Mutations at the interface of a nanobody and an HPt domain

The target is an HPt domain-containing protein from Eubacteriales: MTIQECYEKMGGNFEEVIRRLRKEDFVKKFLVKFPDDPSYGELVESMDKGDVEVGFRAAHTLKGVCQNLGLERLFKSSNEVTEALRSGDKDKASTYMPQVKEDYKVTVDAINEFINNGE

The starting binder is a nanobody (VHH) of 112 residues: EVQLVESGGGLVQAGGSLRLSCVASGIPVEENFMAWYRQPPGNERDWVATIFRGVADYADSVKGRFTVSRDNAKNTLYLQMNSLEPEDTATYYCWDNIKQIWGQGTLVTVSS

Computed backbone of the complex, before any changes:
Amino acid sequence: MTIQECYEKMGGNFEEVIRRLRKEDFVKKFLVKFPDDPSYGELVESMDKGDVEVGFRAAHTLKGVCQNLGLERLFKSSNEVTEALRSGDKDKASTYMPQVKEDYKVTVDAINEFINNGE
Amino acid sequence: EVQLVESGGGLVQAGGSLRLSCVASGIPVEENFMAWYRQPPGNERDWVATIFRGVADYADSVKGRFTVSRDNAKNTLYLQMNSLEPEDTATYYCWDNIKQIWGQGTLVTVSS
Repeated sequence: MTIQECYEKMGGNFEEVIRRLRKEDFVKKFLVKFPDDPSYGELVESMDKGDVEVGFRAAHTLKGVCQNLGLERLFKSSNEVTEALRSGDKDKASTYMPQVKEDYKVTVDAINEFINNGE
Repeated sequence: EVQLVESGGGLVQAGGSLRLSCVASGIPVEENFMAWYRQPPGNERDWVATIFRGVADYADSVKGRFTVSRDNAKNTLYLQMNSLEPEDTATYYCWDNIKQIWGQGTLVTVSS
């Protein structure tokens, strides 16, 4: 599995991320660490507890990580949750959480396949 | 306004140490892929170090001598440079991935 195929499976933008980061080795090195980033878990936990302040910080961090790594699909859904929590609208943020969870699973599954079968 | 401002450069003797700072405005250093580059006199800009989410990487020529770090409370990126050599003489630049911007640079001169 190539890094480009990985990005295609997760709905990412490989051409943009390679253009911005300049080296495929940087992309590979930091992409494989994404499943270890705690921000998604913190977002899910805080939303379950109804903690809007912690949820906002976690969502904002997840969005930022996705933007830097070119994870466009997960970036878009995490941005919706971030903006809802910025305005204090927990109920609206909760309506986006199923999409975030799906996009996260798609993203991590593709990355784990790349880790196991990538070049 | 979005800015990166480097400081801490100067003249140092070989074997010495310097700590460079890059203060960011309008960019959250904690979340962004950031890097240090250097431009030796009359040469192209070379990659020195990269940091993202607590993971750092270094050019072979500086491994073991240079350390990149962050202070998120001050929104500042650091480059600790130890065991400096004359070949480390360069203008050092901080760089941010999201905004694709450079600072103005800070000159480091290492005398033999």

The site is mostly helical. On the target, Leu21, Phe26, Phe30, Val65 and Leu69 provide nonpolar surface, while Arg20, Lys29, His60, Gln67, Asn68 and the loop residue Asp37 provide polar and charged groups. All structures and binding effects here are model predictions, not experimental findings. Numbering is sequential along each chain and follows no antibody scheme. Every mutation is in the binder, and each variant is compared with the parent sequence, the best design up to that point.

The first variant combines N32K and I98A. Asn32, in CDR1, only grazes target Asn68, while Ile98, in CDR3, packs against target Gln67 and Asn68 and hydrogen-bonds through its backbone to Arg20. From what the model says, the pair likely diminishes binding greatly. No reliable pose emerges, so the added charge and the lost bulk cannot be judged separately.

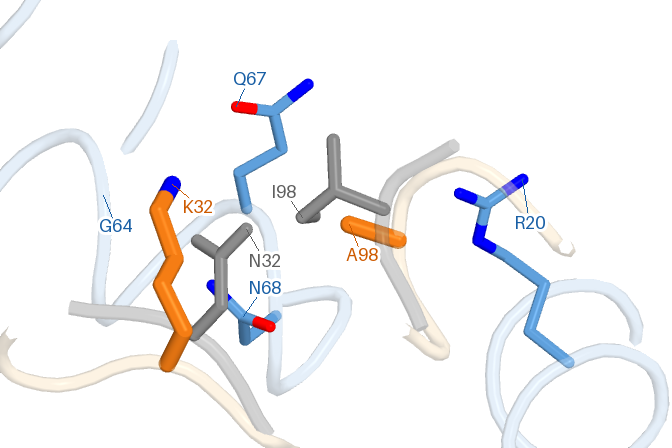
N32K and I98A laid onto the parent's pose near target Arg20, Gln67 and Asn68, with old side chains gray, new ones orange and target residues blue. Only one of the repeated predictions is pictured each time, with dashes for its possible hydrogen bonds; the description keeps to bonds found in a majority of the models.

I98V shortens the same isoleucine, which lies against target Gln67 and Asn68, by one carbon. As far as binding goes, the mutation is predicted to be detrimental. Valine keeps Gln67 but loses the Asn68 packing and the backbone bond to Arg20, as does binder Asn97 its own bond to Arg20. Isoleucine's reach may help seat the whole loop.

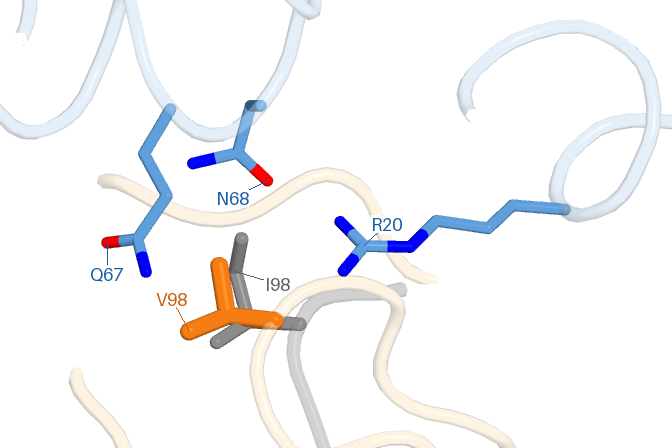
I98V with target Arg20, Gln67 and Asn68.

F52V comes with N97S. Phe52, in CDR2, packs on target Phe30, Val65, Asn68 and Leu69; Asn97 touches target Leu21 and hydrogen-bonds to Arg20 and Asn68. Placed in the parent sequence, the pair shifts predicted binding very unfavorably. The model cannot place this variant with confidence. Both side chains shrink, and either might leave a gap.

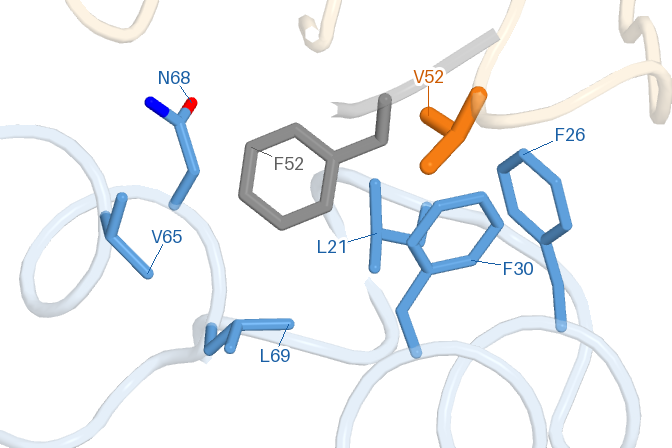
F52V with target Phe30, Val65, Asn68 and Leu69.

T50S and D57E are conservative changes in CDR2, where Thr50 rests on target Phe30 and Asp57 forms a salt bridge with target Lys29. The model indicates that together they likely weaken binding severely. Without a dependable pose, it is unclear whether the missing methyl group or the longer acid matters more.

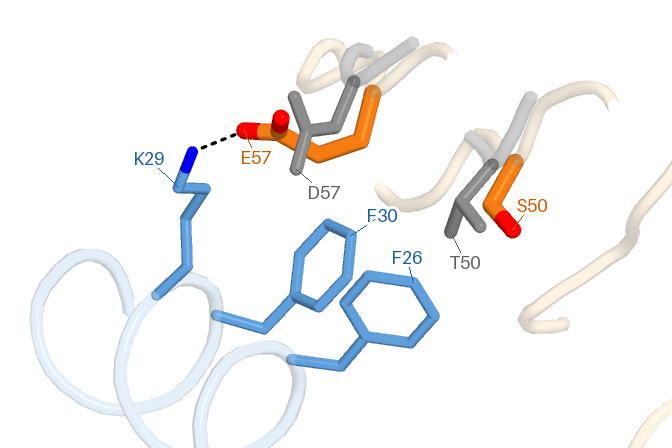
T50S and D57E with target Phe26, Lys29 and Phe30.

P28I replaces a CDR1 proline that has no steady contact with the target. For binding, the mutation is predicted to be beneficial, and it enters the parent sequence. Ile28 only brushes target His60, too little to explain the result. Removing the proline ring may let the loop settle differently.

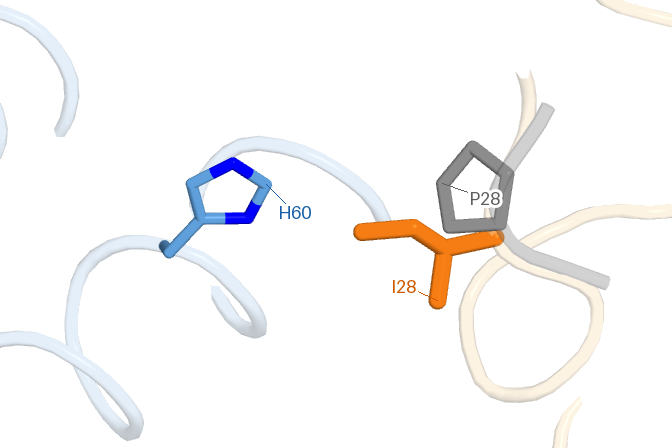
P28I with target His60.

T50P and F52Y alter two residues that lie on target Phe30, with Phe52 also reaching Val65, Asn68 and Leu69. In the parent sequence, they produce a large unfavorable shift in predicted binding. Pro50 adds target Phe26, and Tyr52 hydrogen-bonds to target Asp37 but leaves Asn68 and Leu69. Binder Glu31 loses its hydrogen bonds to target His60 and Asn68, and binder Asn32 loses one that it makes to Asn68 in the current parent. The new contacts seem to come at the expense of CDR1.

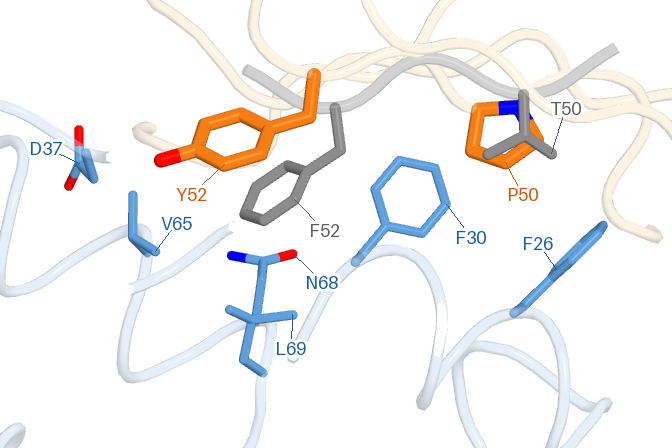
T50P and F52Y with target Phe26, Phe30, Asp37 and Asn68.

F52L is paired with V55T. Phe52 spans target Phe30, Val65, Asn68 and Leu69, and Val55 touches Phe30. According to the model, the pair likely enhances binding greatly, and both mutations are carried forward. Leu52 keeps just Phe30 and Leu69, while Thr55 holds Phe30 and adds target Lys33. Binder Thr50 gains target Phe26, and binder Asp57 gains Phe30. Leucine may let CDR2 sit closer, and threonine may suit a spot beside a lysine, but their shares cannot be separated.

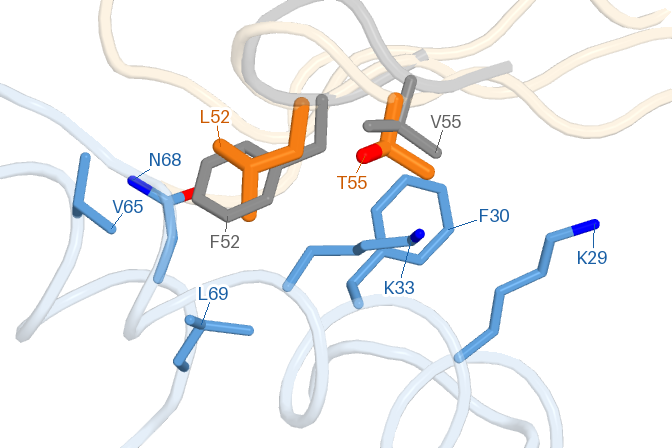
F52L and V55T with target Phe30, Lys33 and Leu69.

N32L puts a nonpolar side chain of similar size in place of the asparagine that hydrogen-bonds to target Asn68. Where binding is concerned, it is predicted to be highly detrimental. Leucine cannot make that bond and hardly meets Asn68. Binder Thr50 and Asp57 lose their recent gains, and binder Trp95 loses a contact with target Arg22. The amide probably helps position the binder as a whole.

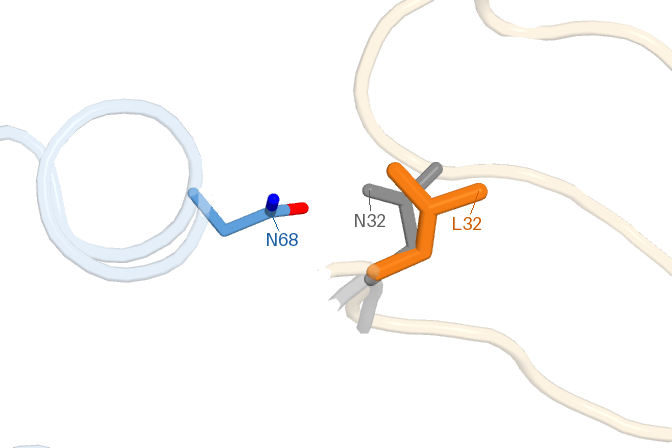
N32L with target Asn68.

I98H introduces a ring where isoleucine packs on target Gln67 and Asn68 and bonds through its backbone to Arg20. Added to the parent sequence, it moves predicted binding sharply in the unfavorable direction. His98 only skims Arg20 and Gln67, and binder Asn97 slips off target Leu21. A flat, polar ring apparently fits poorly here.

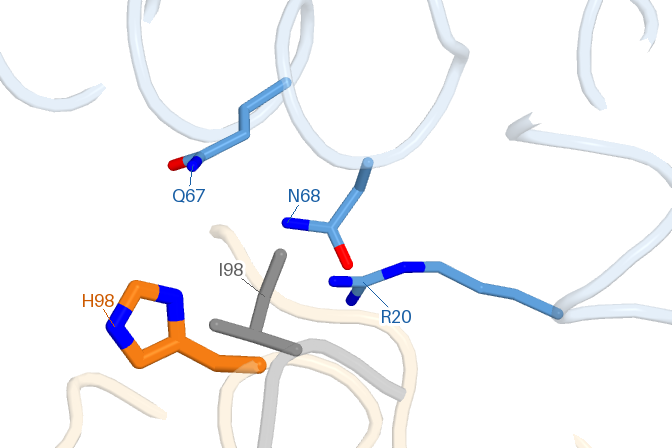
I98H with target Arg20, Gln67 and Asn68.

F33Y comes with L52P. Binder Phe33 packs on target Leu21, Phe26, Phe30 and Asn68 and makes a backbone hydrogen bond to Asn68; Leu52 touches target Phe30 and Leu69. The model suggests that the pair likely reduces binding greatly, and it offers no trustworthy pose. A hydroxyl among nonpolar groups could be costly, as could a proline constraining CDR2.

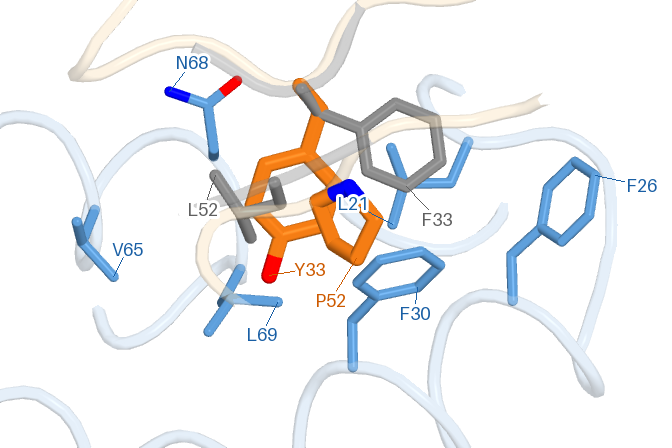
F33Y and L52P laid onto the parent's pose near target Leu21, Phe26, Phe30 and Leu69.

F33L and L52F swap the residue types at those positions, which share target Phe30 and otherwise cover Leu21, Phe26, Asn68 and Leu69. As far as binding goes, the swap is predicted to be about neutral, and the parent sequence stays. Leu33 gives up Phe26 but keeps its backbone bond. Phe52 regains target Val65 and Asn68, while binder Thr55 loses target Lys33. The patch seems to accept either arrangement, though opposing effects may be cancelling.

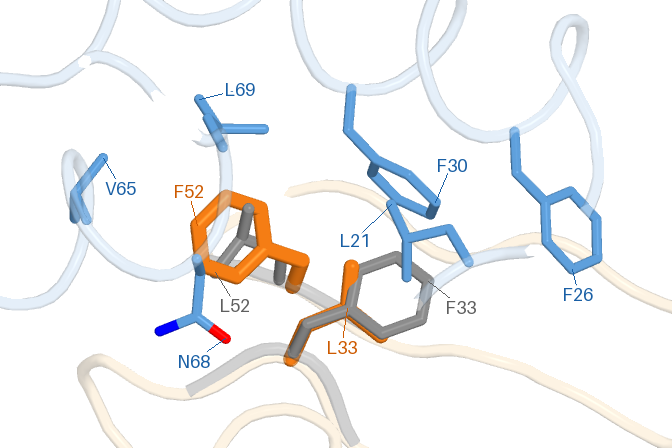
F33L and L52F with target Leu21, Phe26, Phe30 and Val65.

N97M replaces the asparagine that touches target Leu21, hydrogen-bonds to Asn68 and makes a backbone bond to Arg20. In the parent sequence, it shifts predicted binding unfavorably. Methionine packs on all three residues but makes neither bond, and binder Phe33 and Thr50 leave target Phe26. Extra packing appears not to replace a short, well-placed amide.

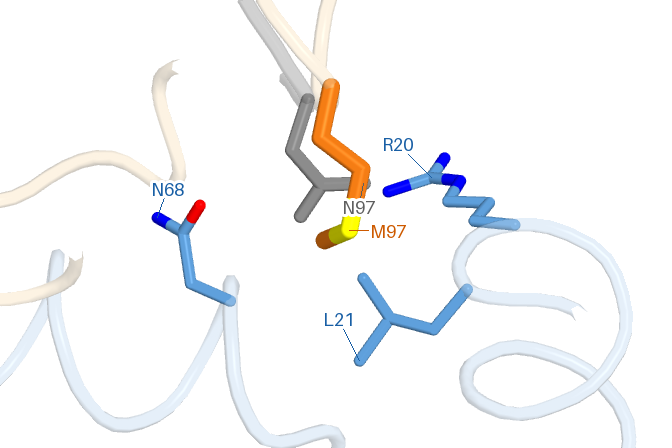
N97M with target Arg20, Leu21 and Asn68.

I51L changes a CDR2 residue that lies at the very edge of target Phe30. From what the model says, it likely has little or no effect on binding, and it is not retained. Leucine is just as peripheral, which may explain the tolerance, although binder Thr50 loses target Phe26.

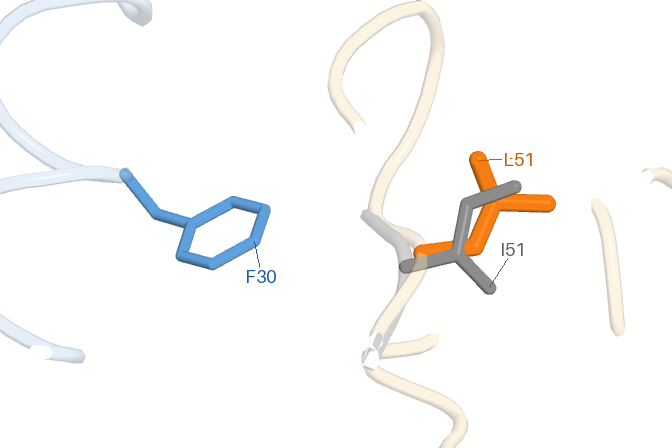
I51L with target Phe30.

E31G and N32S shorten neighbors in CDR1. Glu31 hydrogen-bonds to target His60, packs on Thr61 and Gly64, and bonds through its backbone to Asn68, which Asn32 also engages. For binding, the pair is predicted to be strongly detrimental. Gly31 keeps the backbone bond and adds one to the backbone of target Val65, but the side-chain contacts vanish, and Ser32 scarcely reaches Asn68. Backbone bonding seems a poor substitute for the two polar side chains.

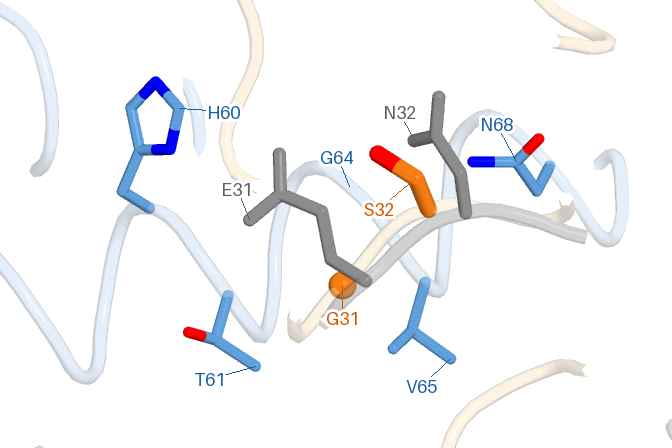
E31G and N32S with target His60, Thr61, Val65 and Asn68.

R53N is combined with W95E. Arg53 forms a salt bridge with target Asp37 and packs on Val65, while Trp95 lies against target Arg22. Introduced into the parent sequence, the pair gives a large unfavorable shift in predicted binding. No confident placement is found. Losing either the charge pair or the large aromatic ring could be responsible.

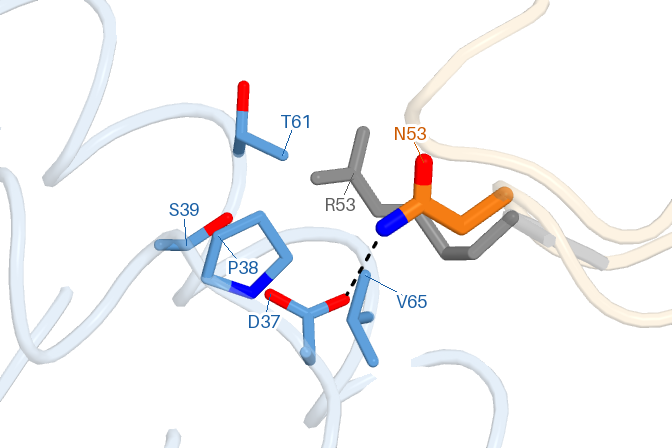
R53N with target Asp37 and Val65.

N97Q lengthens by one carbon the asparagine that meets target Arg20, Leu21 and Asn68. The model indicates that it likely diminishes binding. Glutamine packs on Arg20 and Leu21 and bonds to the backbone of Asn68, but neither it nor binder Ile98 keeps a backbone bond to Arg20. As with methionine, the longer side chain may displace CDR3.

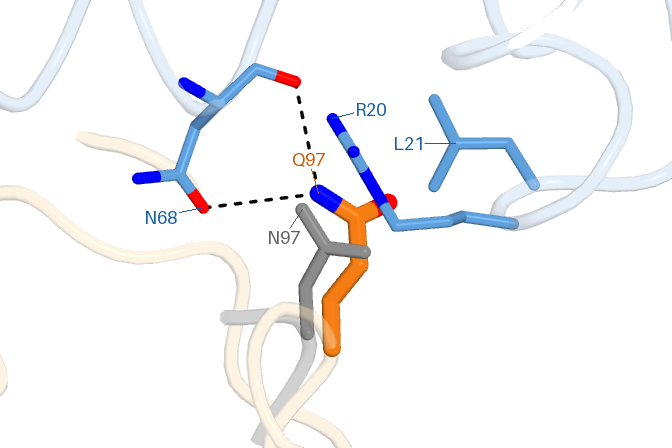
N97Q with target Arg20, Leu21 and Asn68.

I98Q puts a flexible amide in place of the isoleucine lying on target Gln67 and Asn68. In terms of binding, it is predicted to be detrimental. The backbone bond to target Arg20 survives, but the packing on both residues disappears. Together with valine and histidine, this suggests that the position needs a nonpolar side chain of adequate length.

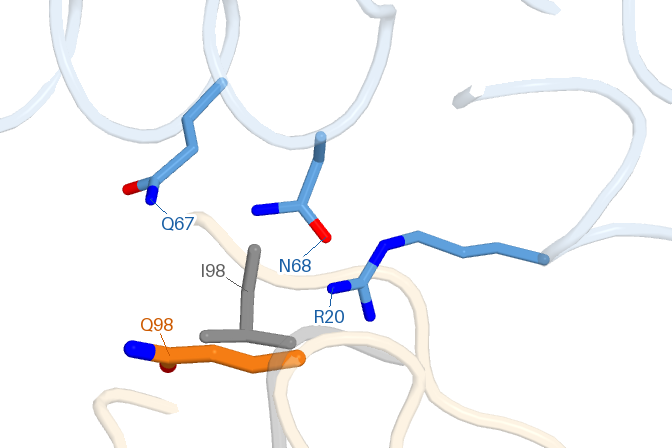
I98Q with target Arg20, Gln67 and Asn68.

F33I is paired with A56I. Binder Phe33 covers target Leu21, Phe26, Phe30 and Asn68, while Ala56 lightly touches target Lys29 and Phe30. Placed in the parent sequence, the pair shifts predicted binding favorably, and both mutations are kept. Ile33 retains Leu21 and Asn68, including the backbone bond, but leaves both aromatic rings, and Ile56 has no steady target contact. Binder Asn32 gains packing on Asn68 and binder Asn97 on target Arg20, while other contacts are lost. These changes do not clearly explain the gain or assign it to either mutation.

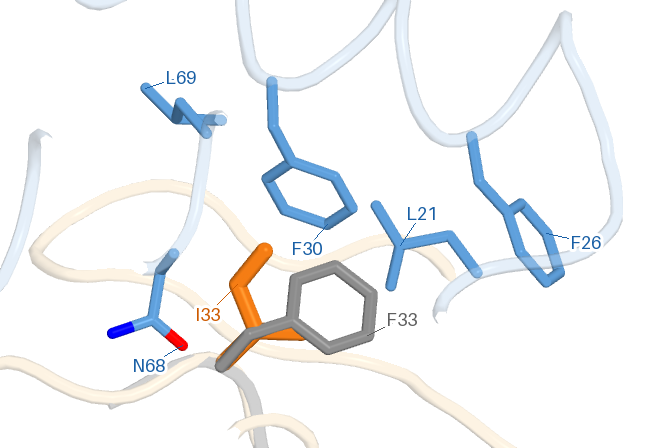
F33I with target Leu21, Phe26, Phe30 and Asn68.

The best design overall carries P28I, F33I, F52L, V55T and A56I. It has a confidently modelled interface and is predicted to bind far better than the starting nanobody: EVQLVESGGGLVQAGGSLRLSCVASGIIVEENIMAWYRQPPGNERDWVATILRGTIDYADSVKGRFTVSRDNAKNTLYLQMNSLEPEDTATYYCWDNIKQIWGQGTLVTVSS

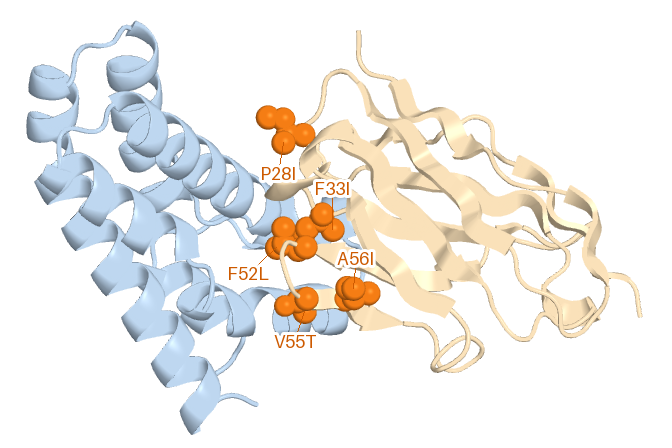
The final complex, with the target pale blue, the binder pale orange and side chains that differ from the start as orange spheres.

The predictions favor a binder that surrounds target Asn68 with hydrogen bonds, from the backbone at positions 31 and 33 and from asparagines at 32 and 97. Isoleucine at 98 completes this region by packing on target Gln67 and Asn68. Longer side chains at 97, leucine at 32, and shorter or polar side chains at 98 are disfavored.

On the target's nonpolar patch, the predictions favor hydrophobic side chains at binder positions 33 and 52, and these need not be aromatic. Ile33 meets target Leu21, Leu52 meets Phe30 and Leu69, and Thr50, Thr55 and framework Trp47 add cover over Phe30 and Phe26. Isoleucine is preferred to proline at 28, despite little direct contact.

Around the edge, the favored designs keep binder Glu31 against target His60, Arg53 against Asp37 and Asp57 against Lys29, although these were changed only alongside other mutations. The same caution applies to the poor predictions with proline at 50 or 52 and tyrosine at 33 or 52. Overall, the model favors well-fitted nonpolar packing that leaves the bonds to Asn68 intact.